User: The target is a bacterial nucleotide modification associated domain-containing protein.

Target sequence: MMNKADKHKIICEELNKIYKVKNHDYGDSFGETYKKLGIISAVTRITDKVNRLQSLCIKDALVDESIKDTLIDLANYSIMTLIELEEEK

Starting nanobody, numbered sequentially: QVQLQESGGGLVQAGGSLRLSCAASGNTSRIFFMGWYRQAPGKERELVASITDAGSPIYADSVKGRFTISRDNAKNTVYLQMNSLKPEDTAVYYCAAAEVGRLILDVGDPKNWDYWGQGTQVTVSS

Here is the predicted structure of the unmutated complex.
Amino acid sequence: MMNKADKHKIICEELNKIYKVKNHDYGDSFGETYKKLGIISAVTRITDKVNRLQSLCIKDALVDESIKDTLIDLANYSIMTLIELEEEK
Amino acid sequence: QVQLQESGGGLVQAGGSLRLSCAASGNTSRIFFMGWYRQAPGKERELVASITDAGSPIYADSVKGRFTISRDNAKNTVYLQMNSLKPEDTAVYYCAAAEVGRLILDVGDPKNWDYWGQGTQVTVSS
């Protein structure tokens, strides 16, 4: 039905909505920590998500929704890091 | 906590047109997908069309080129313009909505939708 480019677009739209909702509910703690500690704070959060993905892959496929949630966080942390890099200029 | 109210159903001759509307009320700020399903007698509900809050539509193959989905986020309302109607389009049409965060790649599975309207009858006579 949908090609991969269309799927990528829809996923990007959802990632943006997730980001907006979380900022409304919780504020921008990622950016605040980045301002205090720099890029290492972002790398630490990314590393935690990669470690969780590795753990989920070893345990089994029962946790498919946990893999999706972890990938969502990893994707948005990456985009949020790009935002902080731009704002440092 | 989200309520969906459909309108615009009715009886129409084959080849005719109808426009369905669905207004969402309640805590709508987390709604990402809105869409339309239909159910003919003796059949399972099937996706007709869906649309993201950024306006990206997805259509069932059976309605492509005849139906157009659109969305007005300021009014929390989704529309289905149905043209060139056929007797096989006869069904109860249900509005549906899904909250953000579900990563719904399969919008054709009814289990992926959080909220449903009561349905509106569309009857296309030959």
């Amino acid at each position: 039905m949908m090609n991969k480019a269309d799927k990528h677009k829809i996923i990007c739209e959802e990632l943006n909505k997730i980001y907006k909702v979380k900022n409304h509910d919780y504020g921008d703690s990622f950016g605040e920590t980045y301002k205090k500690l720099g890029i290492i704070s972002a790398v630490t959060r990314i590393t935690d998500k990669v470690n969780r993905l590795q753990s989920l892959c070893i345990k089994d496929a029962l946790v498919d929704e946990s893999i999706k949630d972890t990938l969502i966080d990893l994707a948005n942390y990456s985009i949020m890091t790009l935002i902080e890099l731009e704002e440092e200029k | 906590q989200v309520q969906l109210q459909e309108s615009g159903g009715g009886l129409v001759q084959a080849g005719g047109s109808l426009r369905l509307s669905c207004a969402a009320s309640g805590n709508t700020s987390r709604i990402f997908f809105m869409g339309w399903y239909r159910q003919a007698p003796g059949k399972e509900r099937e996706l007709v069309a869906s649309i993201t809050d950024a306006g990206s539509p997805i259509y069932a193959d059976s309605v492509k080129g005849r139906f157009t989905i659109s969305r007005d986020n300021a009014k929390n309302t989704v529309y289905l313009q149905m043209n060139s109607l056929k007797p096989e389009d006869t069904a109860v049409y249900y509005c549906a909505a899904a909250e953000v965060g579900r990563l719904i790649l399969d919008v054709g599975d009814p289990k992926n939708w959080d909220y449903w309207g009561q349905g509106t009858q569309v009857t296309v006579s030959s």

All structures and binding effects here are computed, not measured.

The first mutant carries I31V, F32Y, S56R and G101E. In the nanobody, Ile31 grazes target Lys17, Phe32 rests against target Glu13, Glu14 and Lys17, Ser56 hydrogen-bonds to Glu13, and the Gly101 backbone bonds to Glu14. What happens?

Advisor: The mutant is predicted to diminish binding sharply, and no reliable pose emerges. A glutamate beside target Glu14 may be repelled, but the four substitutions cannot be separated.

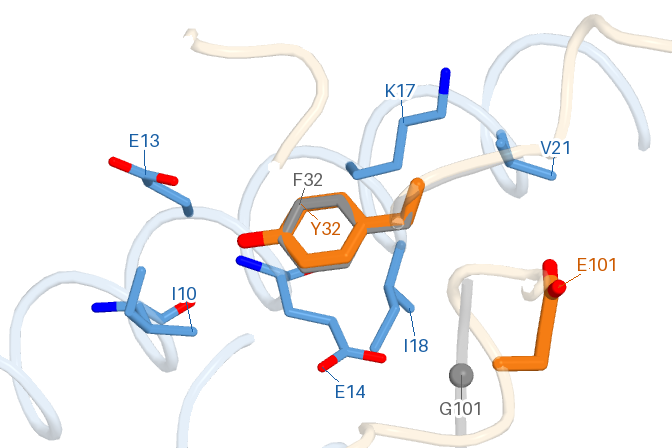
F32Y and G101E, laid onto the earlier design's pose near target Glu13, Glu14 and Lys17, with old side chains gray, new ones orange and target residues blue. These views use one predicted model apiece and draw its polar contacts as dashes; the text follows the consensus of the predictions, so the two can differ.

User: What about S29E with L103V? Ser29 in CDR1 bonds through its backbone to target Lys17. Leu103 in CDR3 lies against target Ile11, Glu14 and Ile72, with a backbone bond to Glu14.

Advisor: Predicted binding is essentially unchanged, so the parent sequence stays. Glu29 keeps the backbone bond, which needs no particular side chain. The shorter Val103 only brushes target Glu14, Lys68 and Ile72, and the contacts do not explain why that costs so little.

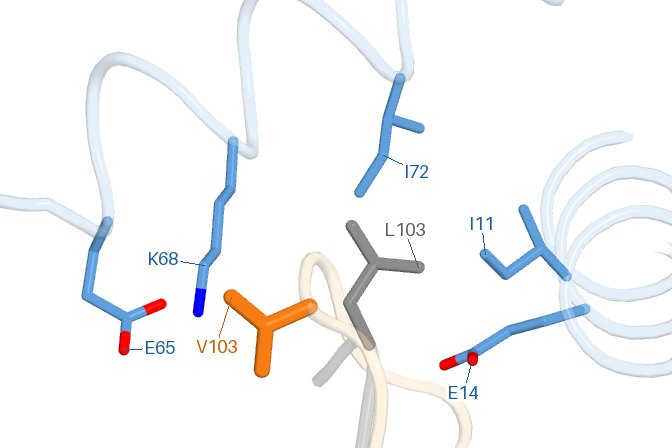
L103V near target Ile11, Glu14 and Ile72.

User: Next come S29A, F32W, S56A and I104D. Besides the contacts of Ser29, Phe32 and Ser56, this involves Ile104, which skims target Glu14.

Advisor: The modelled interface deteriorates severely, leaving no trustworthy pose. Alanine cannot replace the Ser56 hydroxyl, tryptophan may be too bulky, and aspartate brings negative charge near target Glu14. Any of these could contribute.

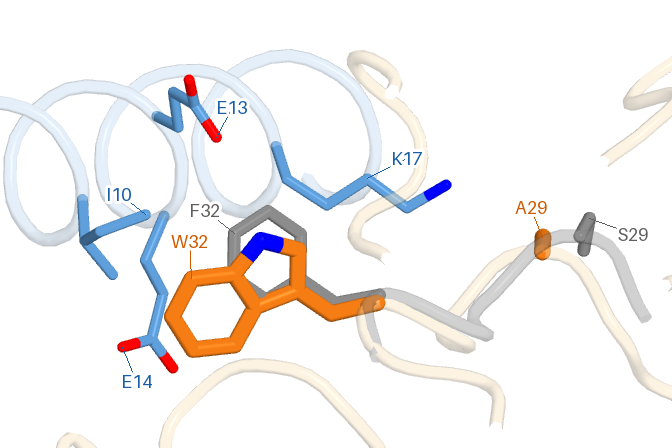
F32W and S29A with target Glu13, Glu14 and Lys17.

User: And F32Y, A54G, G101E and L103I? Ala54 in CDR2 sits against target Glu13, while the other three positions all touch Glu14.

Advisor: This combination is predicted to diminish binding greatly, with no dependable placement. It shares F32Y and G101E with the first mutant, casting suspicion on that pair without singling out either.

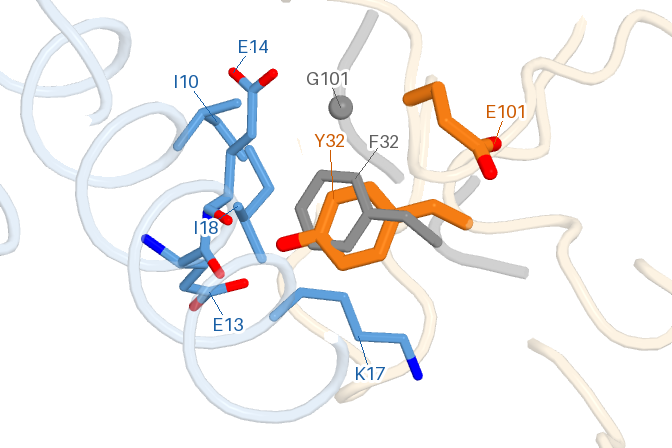
F32Y and G101E beside target Glu14, Lys17 and Ile18.

User: Suppose only F32V and A54S are made, at two positions that both touch target Glu13?

Advisor: The modelled interface deteriorates badly, and the pose becomes uncertain. Valine probably cannot cover the stretch of target helix that the Phe32 ring spans, although Ser54 may share the blame.

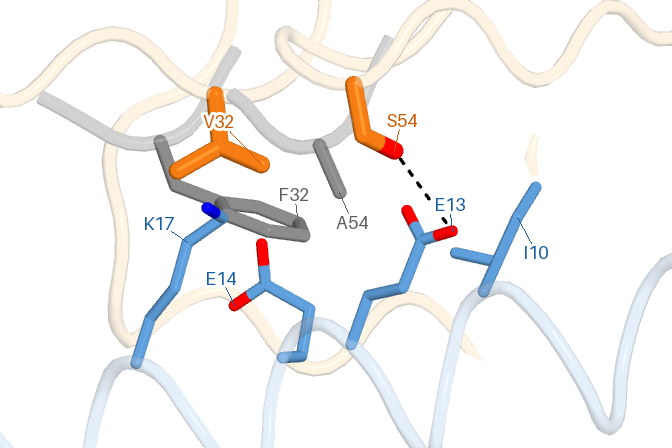
F32V and A54S near target Glu13, Glu14 and Lys17.

User: How do R30M, F32H, F33Y and S56Y fare? Arg30 leans on target Val21, Phe32 covers Glu13, Glu14 and Lys17, Phe33 grazes Ile10, and Ser56 bonds to Glu13.

Advisor: They are predicted to diminish binding steeply, and no credible pose remains. The more polar histidine may replace Phe32 poorly, or tyrosine may crowd the space at 56.

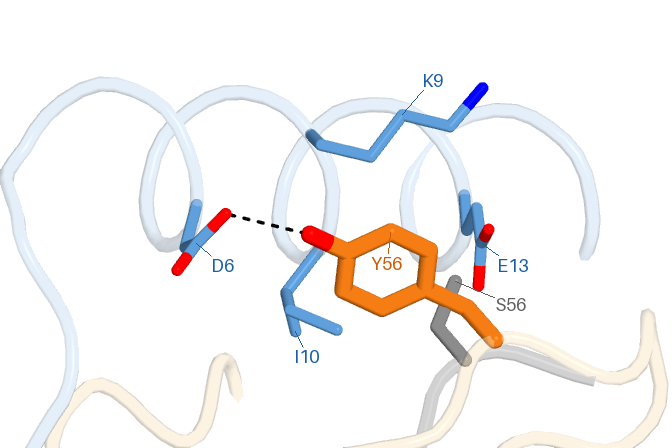
S56Y near target Lys9, Ile10 and Glu13.

User: Consider S29Y with I104V. Ser29 has its backbone bond to target Lys17, and Ile104 lightly touches Glu14.

Advisor: The pair is predicted to boost binding and becomes the parent sequence. Tyr29 keeps the backbone bond, lies against target Val21 and His24, and hydrogen-bonds to Asp25. Val104 brushes target Lys68, to which the nanobody's Arg102 gains a backbone bond. Tyrosine's longer reach along the helix is the likeliest cause, though it is not tested alone.

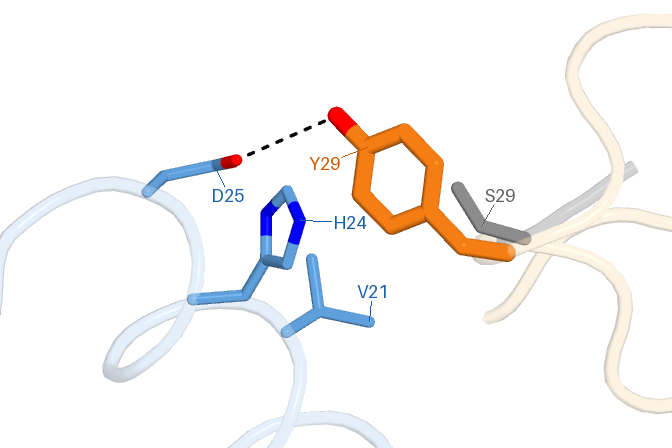
S29Y with target Val21, His24 and Asp25.

User: On that parent, what do R30Y, S56T, A98M and D109N do? Arg30 touches target Val21 and Ser56 bonds to Glu13, while Ala98 and Asp109 make no lasting contact.

Advisor: The modelled interface improves, and all four pass into the parent sequence. Tyr30 lies against target Val21 and Asp25 and hydrogen-bonds to Asp25, a bond Tyr29 now loses. Thr56 keeps the Glu13 bond and, like the nanobody's Ile58, gains contact with target Ile10. Met98 and Asn109 have no steady contacts. The gain plausibly comes from Tyr30 and Thr56, which each pair a hydroxyl with nonpolar surface.

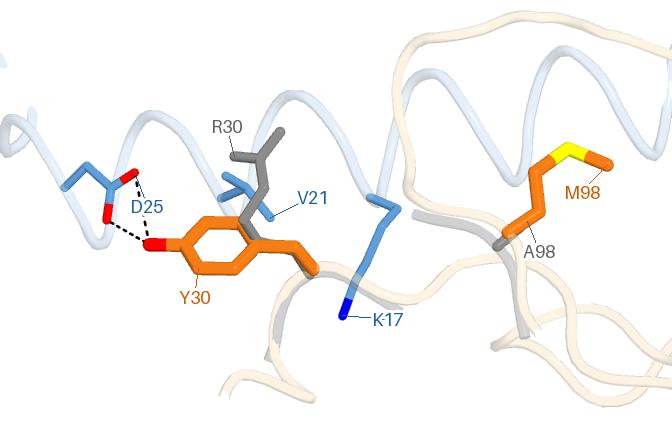
R30Y and A98M, with target Lys17, Val21 and Asp25.

User: What about T52L and G101L? Thr52 touches target Ile10 and hydrogen-bonds to Glu13, and Gly101 has its backbone bond to Glu14.

Advisor: A large deterioration of the modelled interface follows, with no convincing pose. Leucine lacks the Thr52 hydroxyl, and there may be little room for a side chain at 101.

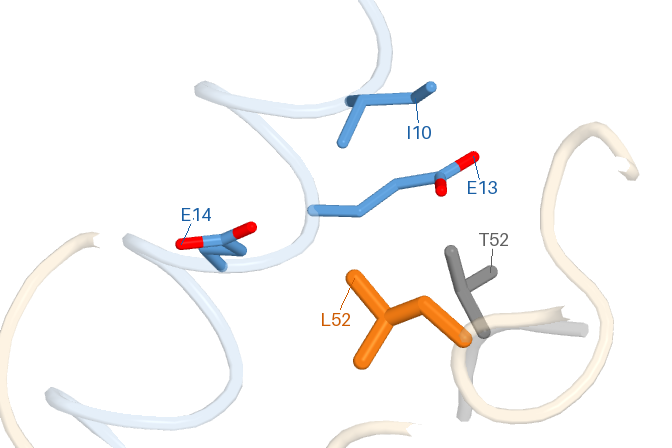
T52L near target Ile10, Glu13 and Glu14.

User: And smaller residues at those same positions, T52A and G101S?

Advisor: These too are predicted to diminish binding strongly. Ala52 hardly reaches target Ile10 and Glu13, and Ser101 has no stable contact. The nanobody's Arg102 loses its backbone bond to Glu14, although Val104 gains one and Asp53 forms a salt bridge with target Lys20. Since both large and small replacements fare poorly, the threonine hydroxyl, glycine's backbone freedom or both seem important.

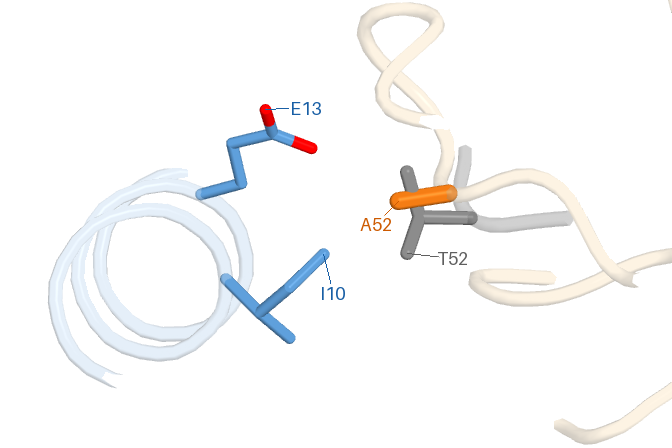
T52A beside target Ile10 and Glu13.

User: Now take Y30F, F33L, T56D and V100Y. Tyr30 bonds to target Asp25, Phe33 grazes Ile10, Thr56 contacts Ile10 and Glu13, and Val100 sits against Lys17 and Ile18.

Advisor: The modelled interface deteriorates markedly. Phe30 retains only target Val21, and Leu33 loses contact. Asp56 forms a salt bridge with target Lys9 but lies close to the similarly charged Glu13. Tyr100 adds Val21, while the nanobody's Thr52 and Asp53 lose packing against Ile10 and Lys17, respectively. Lost hydrogen bonds and charge repulsion probably outweigh the additions.

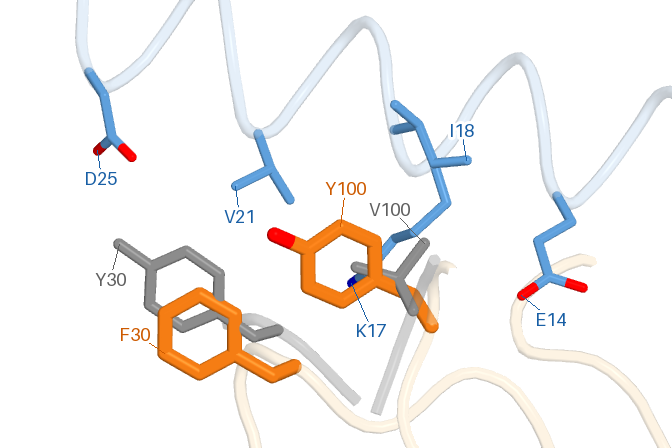
V100Y and Y30F with target Lys17, Ile18, Val21 and Asp25.

User: What follows from T52D, D53A, I58V and R102G? Thr52 bonds to target Glu13, Asp53 forms a salt bridge with Lys17, Ile58 touches Met2 and Ile10, and the Arg102 backbone bonds to Glu14.

Advisor: The mutant is predicted to diminish binding heavily and has no reliable pose. A likely problem is that it removes the charge pairing with target Lys17 while placing an acid near Glu13.

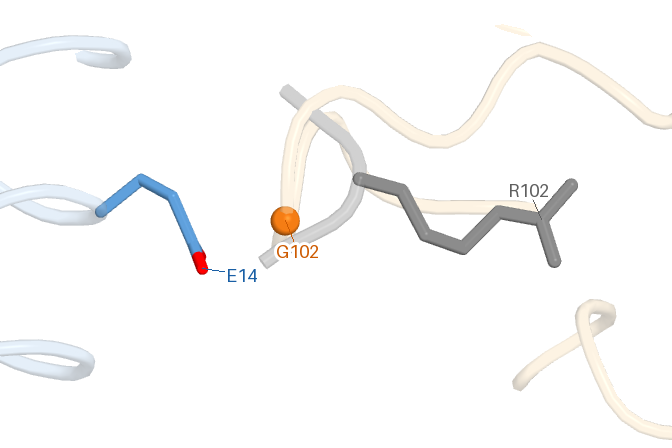
R102G beside target Glu14.

User: How about F32H, A54H, G101K and R102V? In this parent, Phe32 covers target Ile10, Glu13, Glu14 and Lys17, Ala54 touches Glu13, and both CDR3 residues bond to Glu14 through their backbones.

Advisor: The modelled interface deteriorates substantially. His32 keeps only target Glu13 and Lys17, Lys101 just skims Glu14, and Val102 lies against Lys68. His54 gains a hydrogen bond to target Asn16, and the nanobody's Ile31 and Asp53 add polar contacts, but packing against target Ile10 and Lys7 thins. Even a positive charge at 101 seems not to make up for the lost Glu14 backbone bonds.

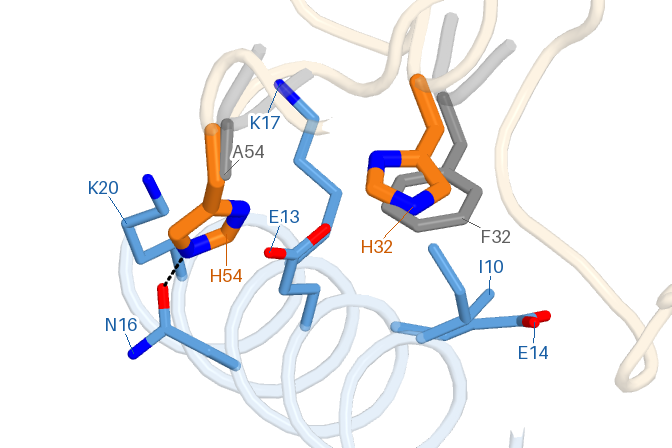
F32H and A54H near target Glu13, Asn16 and Lys17.

User: Next are I31L, F32L, F33I and D53L. Ile31 grazes target Lys17, Phe33 grazes Ile10, Phe32 touches both, and Asp53 pairs with Lys17.

Advisor: They are predicted to diminish binding drastically, with no settled pose. Aliphatic side chains offer neither the flat face of Phe32 nor the charge of Asp53, which may explain the loss.

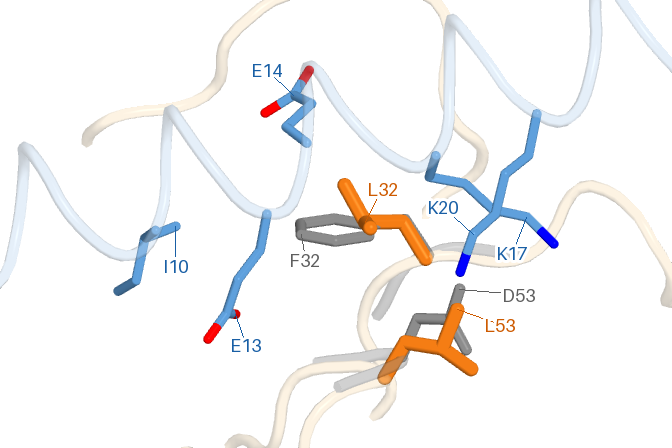
F32L and D53L with target Glu13, Lys17 and Lys20.

User: What of T56M, G101W, L103Y and L105Y? Thr56 bonds to target Glu13, Gly101 and Leu103 bond to Glu14, and the two leucines together cover Lys7, Ile10, Ile11 and Ile72.

Advisor: Here the modelled interface deteriorates sharply. Met56 touches target Asp6, Lys9 and Ile10 but loses the Glu13 bond. Trp101 lies on target Ile18 and Val21, Tyr103 on Lys68, Asp69 and Ile72, and Tyr105 has no lasting contact. The backbone bonds to Glu14 disappear, including that of Arg102, suggesting that the bulky rings displace CDR3.

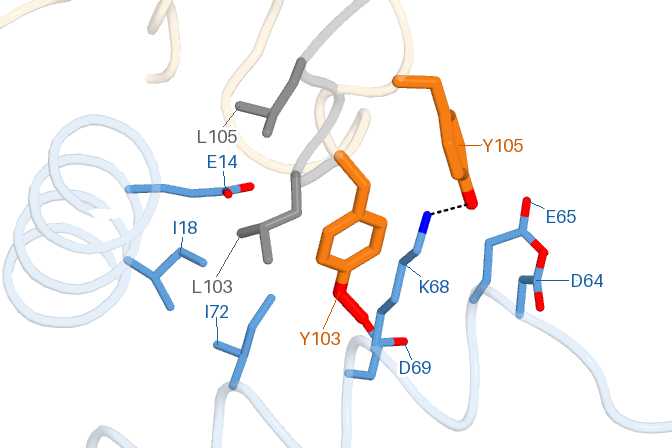
L103Y and L105Y near target Glu14, Lys68 and Ile72.

User: And Y29F, Y30F, F33I and D53T? Tyr29 contacts target Lys17, Val21 and His24, Tyr30 bonds to Asp25, Phe33 brushes Ile10, and Asp53 pairs with Lys17.

Advisor: The set is predicted to diminish binding greatly, and its pose is unresolved. Phe30 cannot hydrogen-bond to target Asp25, and Thr53 cannot form a salt bridge, so lost polar pairings are a plausible cause.

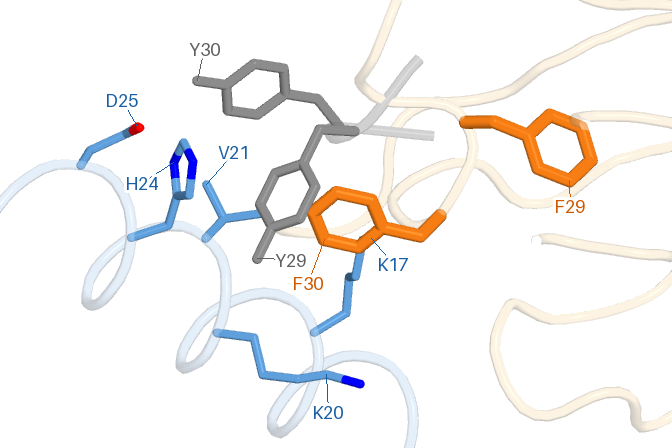
Y30F and Y29F, laid onto the earlier design's pose near target Val21, His24 and Asp25.

User: Which design is best overall, and what does this target want?

Advisor: The best carries S29Y, R30Y, S56T, A98M, I104V and D109N. It is predicted to boost binding greatly over the start, with moderate confidence in its interface.

Final sequence: QVQLQESGGGLVQAGGSLRLSCAASGNTYYIFFMGWYRQAPGKERELVASITDAGTPIYADSVKGRFTISRDNAKNTVYLQMNSLKPEDTAVYYCAAMEVGRLVLDVGNPKNWDYWGQGTQVTVSS

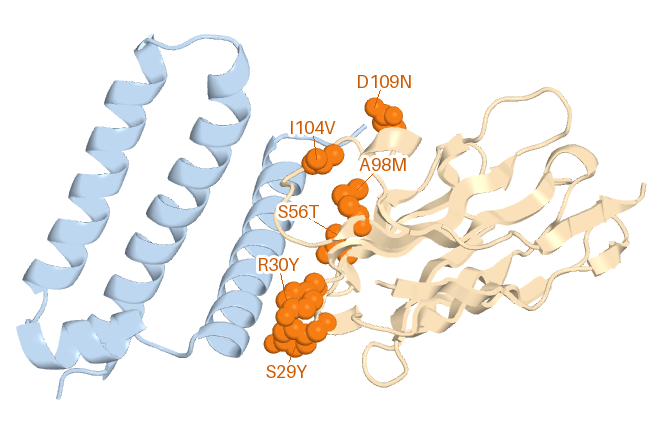
The whole final complex, with the target pale blue, the nanobody pale orange and side chains that differ from the start as orange spheres.

The predictions favor a binder that follows the target helix from Lys7 to Asp25. In CDR1, they favor tyrosines at 29 and 30 to cover target Val21 and His24 and bond to Asp25, with phenylalanine at 32 spanning Ile10 to Lys17. In CDR2, they favor small hydroxyl side chains at 52 and 56 for target Glu13, aspartate at 53 for Lys17, and compact Ala54 and nonpolar Ile58 alongside. In CDR3, they favor glycine at 101, backbone bonds from 101 through 103 to target Glu14, and aliphatic residues at 100, 103 and 105 against Ile18, Ile72 and Ile11.

They disfavor acids beside target Glu13 or Glu14, bulky rings in this CDR3 stretch, and replacing the nanobody's Phe32, Thr52, Asp53 or Gly101. Every mutant combines substitutions, so these preferences for individual positions remain inferences.